Scientist: The target is the RAMA domain of the DNA methyltransferase CcrM from Brucella abortus biovar 1: LGKAELTVMTGKRAEPRVAFTSVMEAGLLRPGTVLCDERRRFAAIVRADGTLTANGEAGSIHRIGARVQGFDACNGWTFWHFEENGVLKPIDALRKIIREQMA

The starting antibody Fv, numbered sequentially along each chain, is: VH: QVQLVQSGAEVKKPGASVKVSCKASGYTFLGHSLNWMRQAPGQGLEWMGWIDLDDEYTTYADKFQGRVTFTLDTSISTAYMELSRLRSDDTAVYYCARNSFIYSGASQILDIWGQGTLVTVSS VL: DVVMTQSPLSLPVTLGQPASISCRSSQSLQYNPDNNLLHWYLQKPGQSPQLLIYLASNRFSGVPDRFSGSGSGTDFTLKISRVEAEDVGVYYCMQSLDFPLTFGQGTKLEIK

Colleague: All structures and binding effects here are model predictions, so experiments might show something different.

Scientist: What happens with light Asn32→Arg and light Phe99→Thr?

Colleague: A large predicted loss. Light Asn32 hydrogen-bonds to target Glu38, and light Phe99 rests against target Ala73. The mutant has no reliable pose, so its contacts cannot tell us which substitution is responsible.

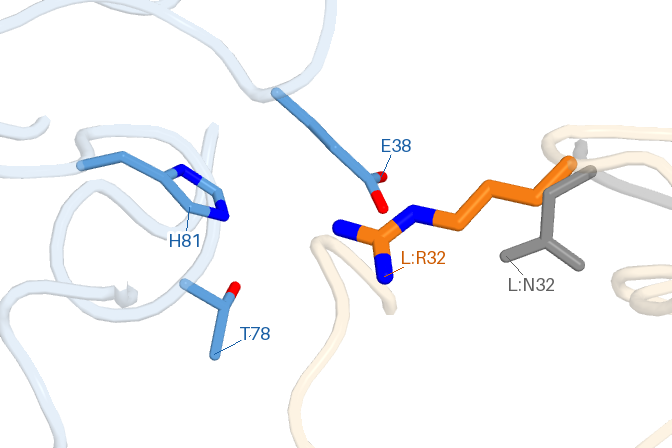
Light Asn32→Arg with the old binder overlaid on the new pose, showing the old side chain gray, the new orange, and target Glu38, Thr78 and His81 blue. Each close-up shows one of several predicted models, with close polar atoms joined by dashes; the text counts only contacts that most of the models share.

Scientist: And heavy Gly31→Asp with heavy Gly105→His?

Colleague: That gives a predicted loss. Heavy Gly31 grazes target Arg95 and Arg99, and heavy Gly105 grazes target Glu38 and Thr78. Replacing glycines may crowd or stiffen the loops, but the new pose is uncertain.

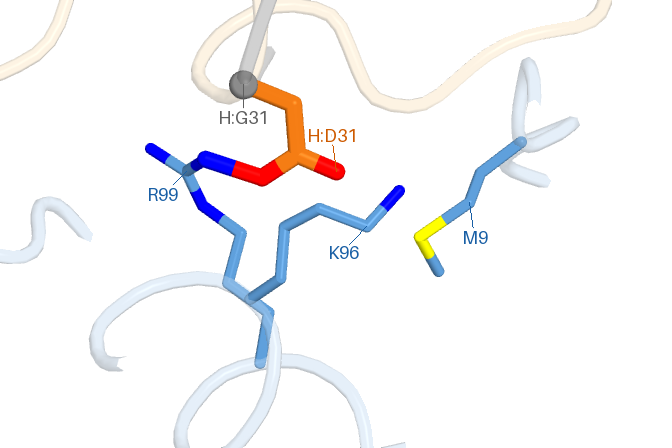
Heavy Gly31→Asp, with target Met9, Lys96 and Arg99.

Scientist: What about heavy Tyr103→Ala and heavy Gly105→Leu?

Colleague: Also a predicted loss, without a dependable structure. Alanine cannot keep the tyrosine's hydrogen bond to target Glu38, and leucine adds bulk nearby. Either could matter.

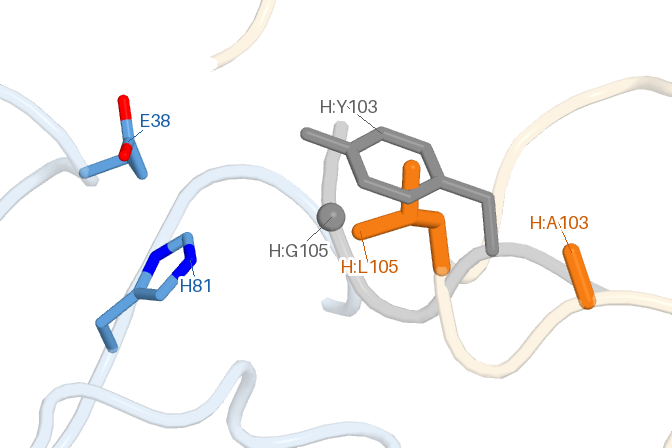
Heavy Tyr103→Ala and Gly105→Leu, with target Glu38 and His81.

Scientist: How do heavy Leu30→Tyr and light Tyr31→Lys fare?

Colleague: The prediction is a loss. Heavy Leu30 lies against target Glu15 and Arg17, while light Tyr31 touches target Glu38 and bonds through its backbone to target Arg39. The replacements may fit less well, though their placement is unresolved.

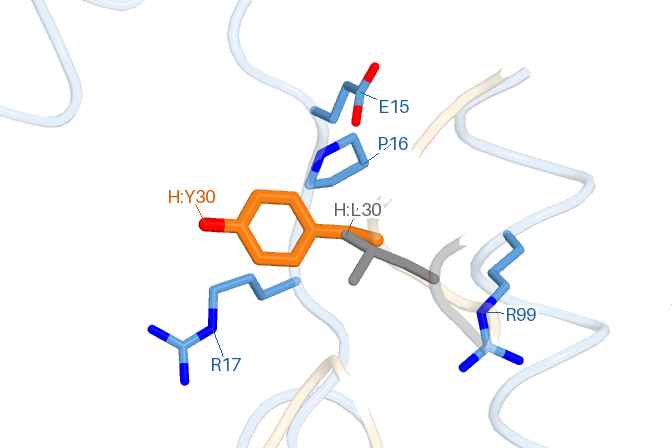
Heavy Leu30→Tyr, with target Glu15, Pro16, Arg17 and Arg99.

Scientist: And heavy Gly31→Gln with heavy Tyr57→Ser?

Colleague: A large loss is predicted. Heavy Tyr57 packs against target His62, a surface serine is probably too small to cover. With no trustworthy pose, I cannot separate that from the added glutamine.

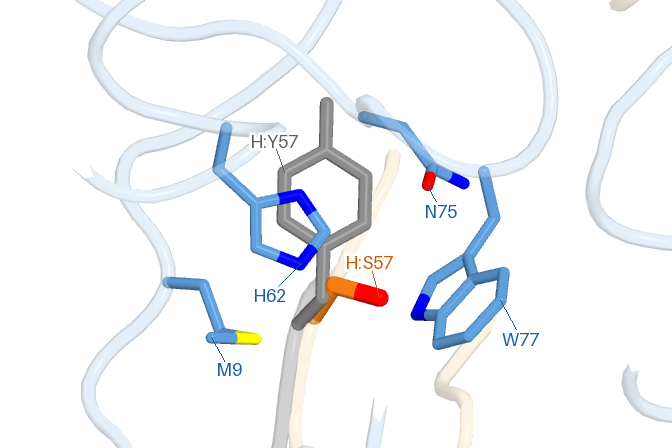
Heavy Tyr57→Ser, old binder overlaid on the new pose, with target His62, Asn75 and Trp77.

Scientist: What do heavy Gly31→Arg and heavy Tyr103→Lys do?

Colleague: They bring a large predicted loss and an uncertain pose. Arginine adds positive charge where glycine sits near target Arg95 and Arg99, so repulsion is plausible. The tyrosine that bonds to target Glu38 is also gone.

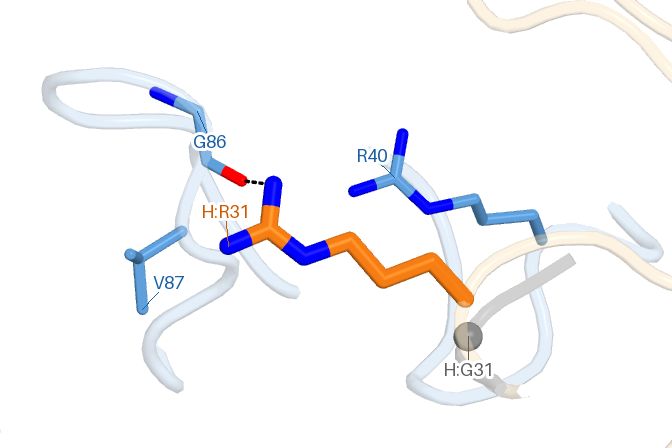
Heavy Gly31→Arg, old binder overlaid on the new pose, with target Arg40, Gly86 and Val87.

Scientist: How about heavy Trp50→Gln and heavy Asp54→Met?

Colleague: Another large predicted loss, with no clear pose. Heavy Trp50 contacts target Asn75. Heavy Asp54 forms salt bridges with target Arg95 and Arg99 and hydrogen-bonds to the backbone of target Val18. Neutral methionine cannot replace those charge pairs, and glutamine lacks tryptophan's broad ring.

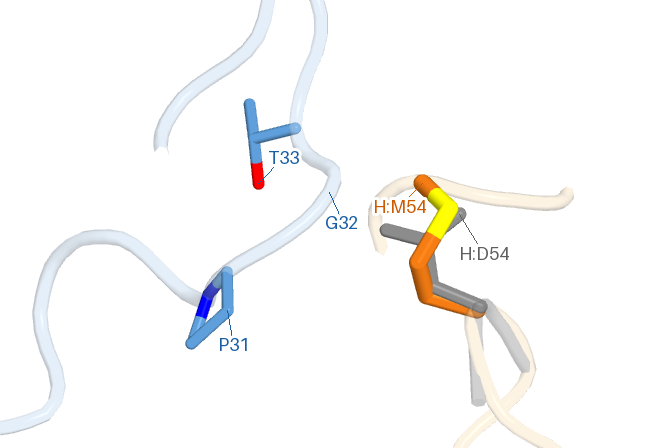
Heavy Asp54→Met, old binder overlaid on the new pose, with target Pro31, Gly32 and Thr33.

Scientist: And heavy Leu30→Arg with heavy Ala106→His?

Colleague: This mutant shows a predicted loss. The new arginine might repel target Arg17, and histidine might crowd target Thr78 and Phe79, which alanine only brushes. The structure is too uncertain to confirm either.

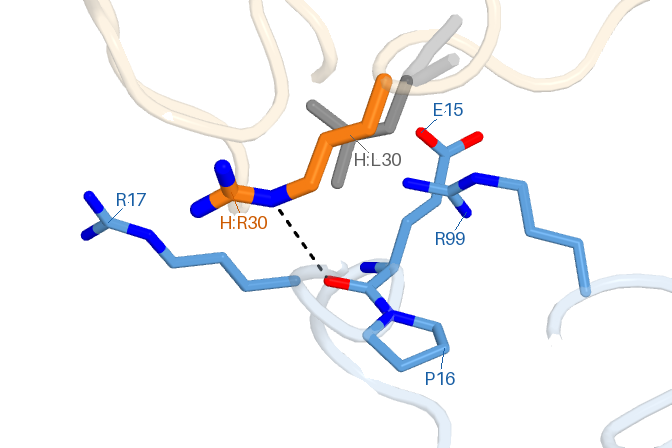
Heavy Leu30→Arg, with target Glu15, Pro16, Arg17 and Arg99.

Scientist: What comes of heavy Asp54→Ser and heavy Ala106→Gly?

Colleague: A large predicted loss, and no settled pose. Glycine trims a marginal contact, whereas serine removes the charge facing target Arg95 and Arg99. Both mutants lacking heavy Asp54 fare badly, which suggests that this acid matters.

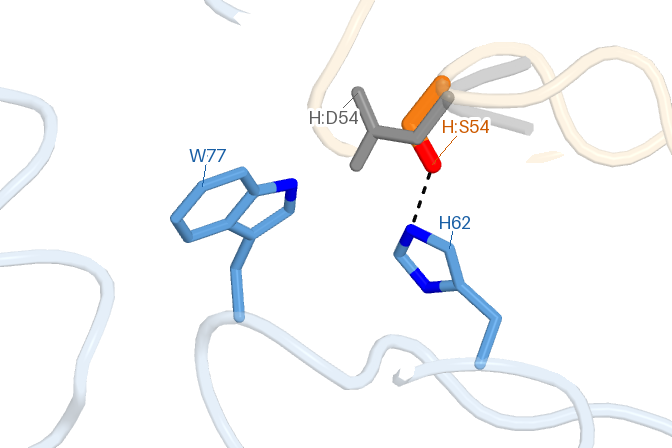
Heavy Asp54→Ser, old binder overlaid on the new pose, with target His62 and Trp77.

Scientist: And heavy Phe101→Asp with heavy Ala106→Gly?

Colleague: A large predicted gain, making this the working design. Phenylalanine packs against target Lys96; aspartate only grazes it but offers a complementary charge. Heavy Gly106 stays in slight contact with target Thr78, and the backbones of heavy Leu53 and Asp54 gain hydrogen bonds to target Arg17. Charge matching and loop flexibility may both contribute.

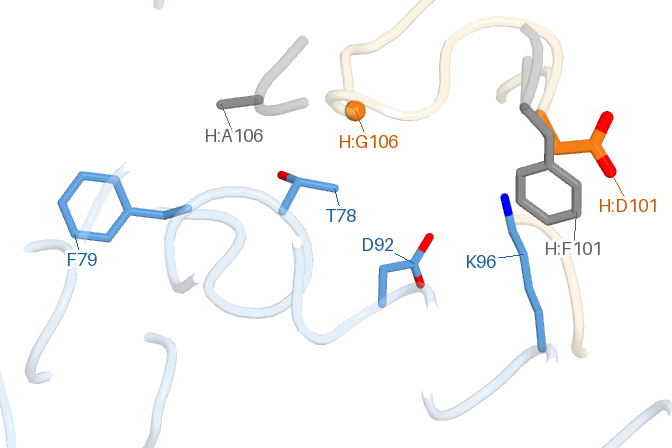
Heavy Phe101→Asp and Ala106→Gly, with target Thr78, Phe79, Asp92 and Lys96.

Scientist: On that design, what about heavy Glu56→Asp and light Asn32→Arg?

Colleague: The predicted loss is large. Light Arg32 gains a salt bridge to target Glu38 and a hydrogen bond to target His81. The shorter heavy Asp56 keeps the salt bridge to target Arg17 but stops packing against it. Backbone bonds from heavy Leu30 to target Glu15, and from heavy Leu53 and Asp54 to target Arg17, disappear, perhaps outweighing the additions.

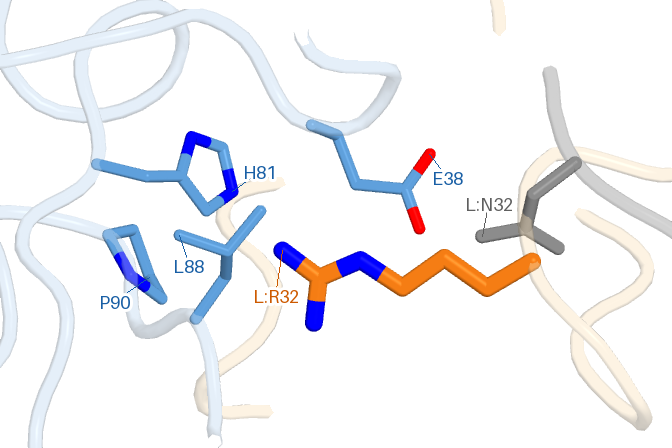
Light Asn32→Arg, with target Glu38, His81, Leu88 and Pro90.

Scientist: How do heavy Thr28→Ser and heavy Ser33→Asp compare?

Colleague: They give a large predicted loss. Heavy Ser28 hydrogen-bonds to target Glu15, which threonine only skims. Heavy position 33, previously without a steady partner, now bonds to target Asn75 and pairs with target Arg95. These additions do not explain the result. Elsewhere, heavy Asp54 loses its backbone bond to target Arg17, and like charges approach: heavy Lys23 with target Lys12, and heavy Asp62 with target Asp72.

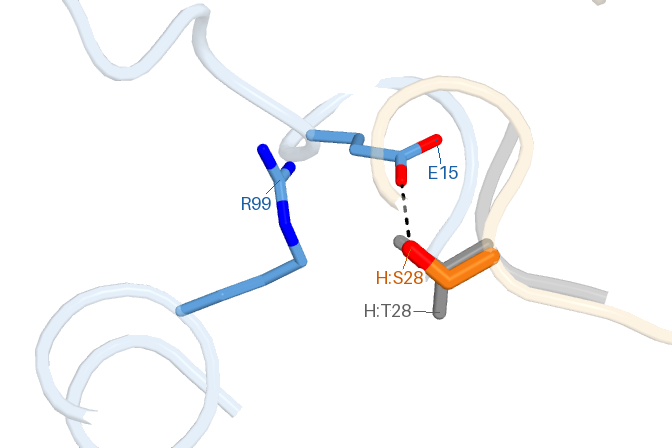
Heavy Thr28→Ser, with target Glu15 and Arg99.

Scientist: What about heavy Asp52→Glu and heavy Asp55→Glu?

Colleague: A gain is predicted, and both join the working design. Heavy Glu52 keeps the salt bridge to target Arg95, adds packing against target His62 and Trp77, and hydrogen-bonds to that tryptophan. Heavy Glu55 keeps the bond to target His62, trades the one to target Trp77 for the target Phe20 backbone, and touches target Ala19. Heavy Trp50 and Tyr57 also reach target Cys74 and Ala73, respectively. The longer acids seem to fit better while preserving charge.

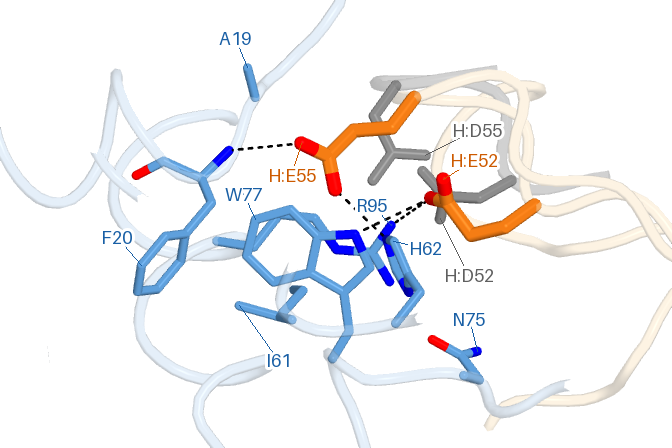
Heavy Asp52→Glu and Asp55→Glu, with target Ala19, Phe20, His62, Trp77 and Arg95.

Scientist: And heavy Trp50→Ser with heavy Tyr57→Asn?

Colleague: That is a large predicted loss. The two rings cover target His62, Ala73, Cys74 and Asn75. Small polar side chains probably cannot replace that surface, though there is no reliable pose to check.

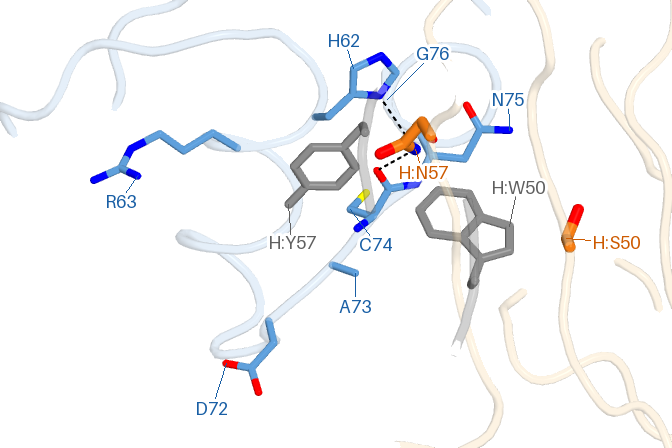
Heavy Trp50→Ser and Tyr57→Asn, with target His62, Ala73, Cys74 and Asn75.

Scientist: What happens with heavy Thr28→Ser and heavy Glu52→Asp?

Colleague: The result is a large predicted loss. Serine bonds to target Glu15, and aspartate retains the salt bridge to target Arg95 but gives up target His62 and Trp77. The added packing by heavy Trp50 and Tyr57 also goes, suggesting that reach matters alongside charge.

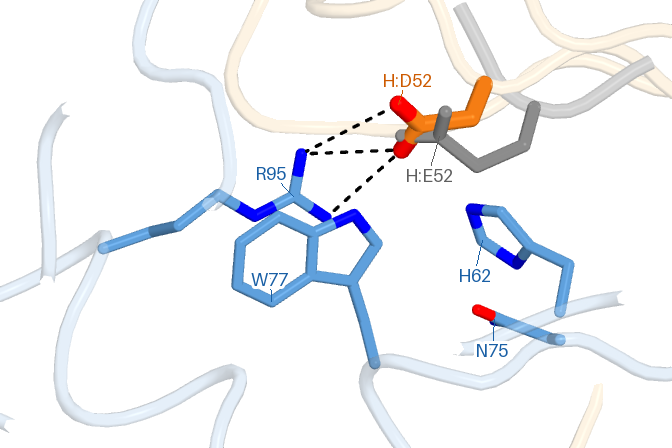
Heavy Glu52→Asp, with target His62, Asn75, Trp77 and Arg95.

Scientist: And heavy Thr28→Ser with heavy Glu55→Asp?

Colleague: Again a large predicted loss. Serine bonds to target Glu15, while aspartate holds target His62 but loses target Ala19 and Phe20. Heavy Glu52 also loses its packing against target His62 and its bond to target Trp77, so the glutamates may work together.

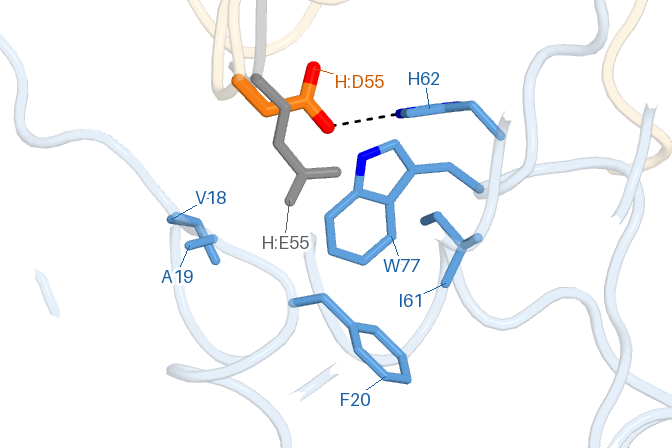
Heavy Glu55→Asp, with target Ala19, Phe20, His62 and Trp77.

Scientist: How about heavy Glu55→Asp with light Asp98→Gln?

Colleague: Predicted binding is essentially unchanged, so the working design stays. Heavy Asp55 again loses target Ala19 and Phe20, but bonds to target His62 and Trp77. Light Gln98 rests against target Phe71, as aspartate does. New hydrogen bonds from heavy Tyr57 to the target Cys74 backbone and from light Tyr31 to target Glu38 may compensate for the shorter acid.

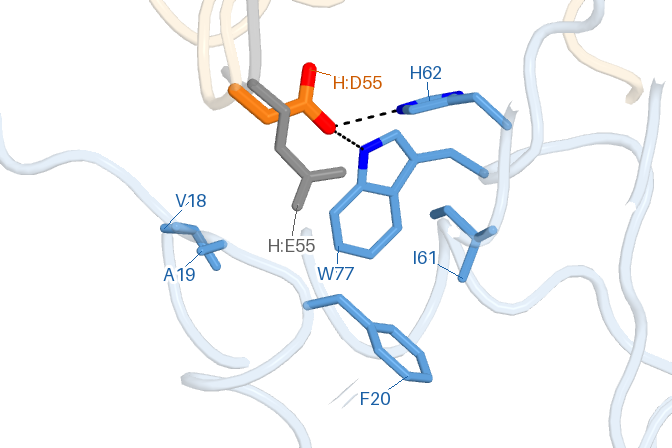
Heavy Glu55→Asp, with target Val18, Ala19, Phe20, His62 and Trp77.

Scientist: And heavy Thr28→Ser with light Asp98→Gln?

Colleague: This pair gives a predicted gain and enters the working design. Serine adds its bond to target Glu15, and glutamine keeps the contact with target Phe71. That serine bond also appears in mutants with large losses, so it guarantees nothing. A neutral amide may suit the phenylalanine's nonpolar ring better than an acid, but neither substitution appears alone.

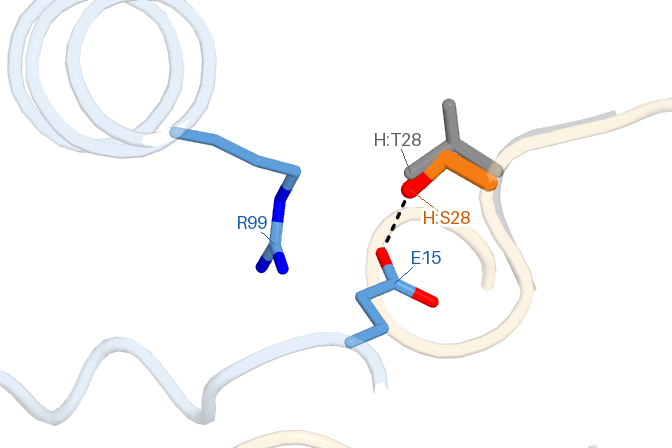
Heavy Thr28→Ser, with target Glu15 and Arg99.

Scientist: What do heavy Trp50→Thr and heavy Glu52→Tyr do?

Colleague: They produce a large predicted loss and an unresolved pose. Threonine removes the ring lying against target Cys74 and Asn75, and tyrosine cannot form glutamate's salt bridge to target Arg95. Both plausibly contribute.

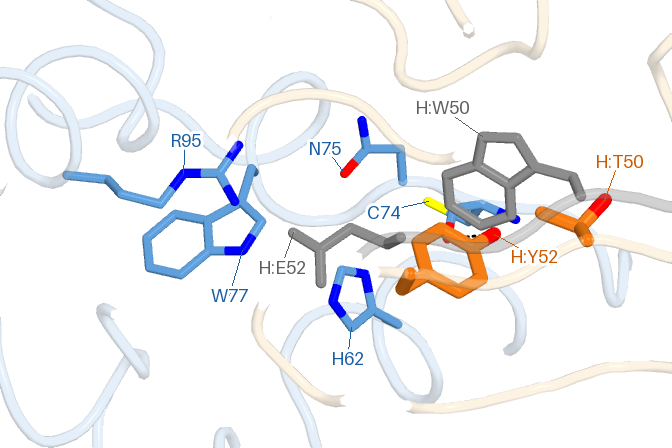
Heavy Trp50→Thr and Glu52→Tyr, with target His62, Cys74, Asn75, Trp77 and Arg95.

Scientist: Which design is best overall?

Colleague: The one carrying heavy Thr28→Ser, Asp52→Glu, Asp55→Glu, Phe101→Asp and Ala106→Gly, plus light Asp98→Gln. It shows a large predicted gain over the start and a confidently modelled interface, where heavy Asp101 forms a salt bridge with target Lys96. Its sequence is: VH: QVQLVQSGAEVKKPGASVKVSCKASGYSFLGHSLNWMRQAPGQGLEWMGWIELDEEYTTYADKFQGRVTFTLDTSISTAYMELSRLRSDDTAVYYCARNSDIYSGGSQILDIWGQGTLVTVSS VL: DVVMTQSPLSLPVTLGQPASISCRSSQSLQYNPDNNLLHWYLQKPGQSPQLLIYLASNRFSGVPDRFSGSGSGTDFTLKISRVEAEDVGVYYCMQSLQFPLTFGQGTKLEIK

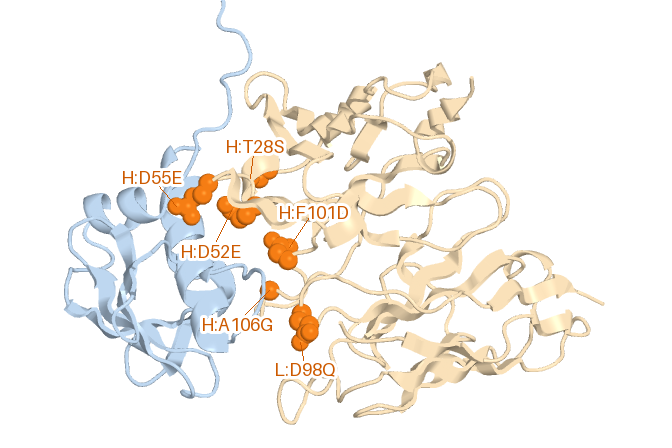
The final complex, with the target pale blue, the binder pale orange, and side chains that differ from the start as orange spheres.

Scientist: So what does this target want from a binder?

Colleague: The predictions favor acids facing its basic residues: heavy Glu52 and Asp54 at target Arg95, with heavy Asp54 also reaching target Arg99, heavy Glu56 at target Arg17, and heavy Asp101 at target Lys96. Length seems to matter, with glutamate preferred at heavy 52 and 56 and, less consistently, 55. They also favor aromatic rings at heavy 50 and 57, covering target His62 and Ala73 to Asn75. Around these, they lean toward leucine at heavy 30, glycines at heavy 31, 105 and 106, and heavy Ser28 paired with light Gln98.

They disfavor removing the central acids, shrinking those rings, adding positive charge at heavy 30 or 31, and gaining a salt bridge at the expense of backbone bonds to target Arg17. Since the substitutions all come in pairs, each single-position preference remains an inference.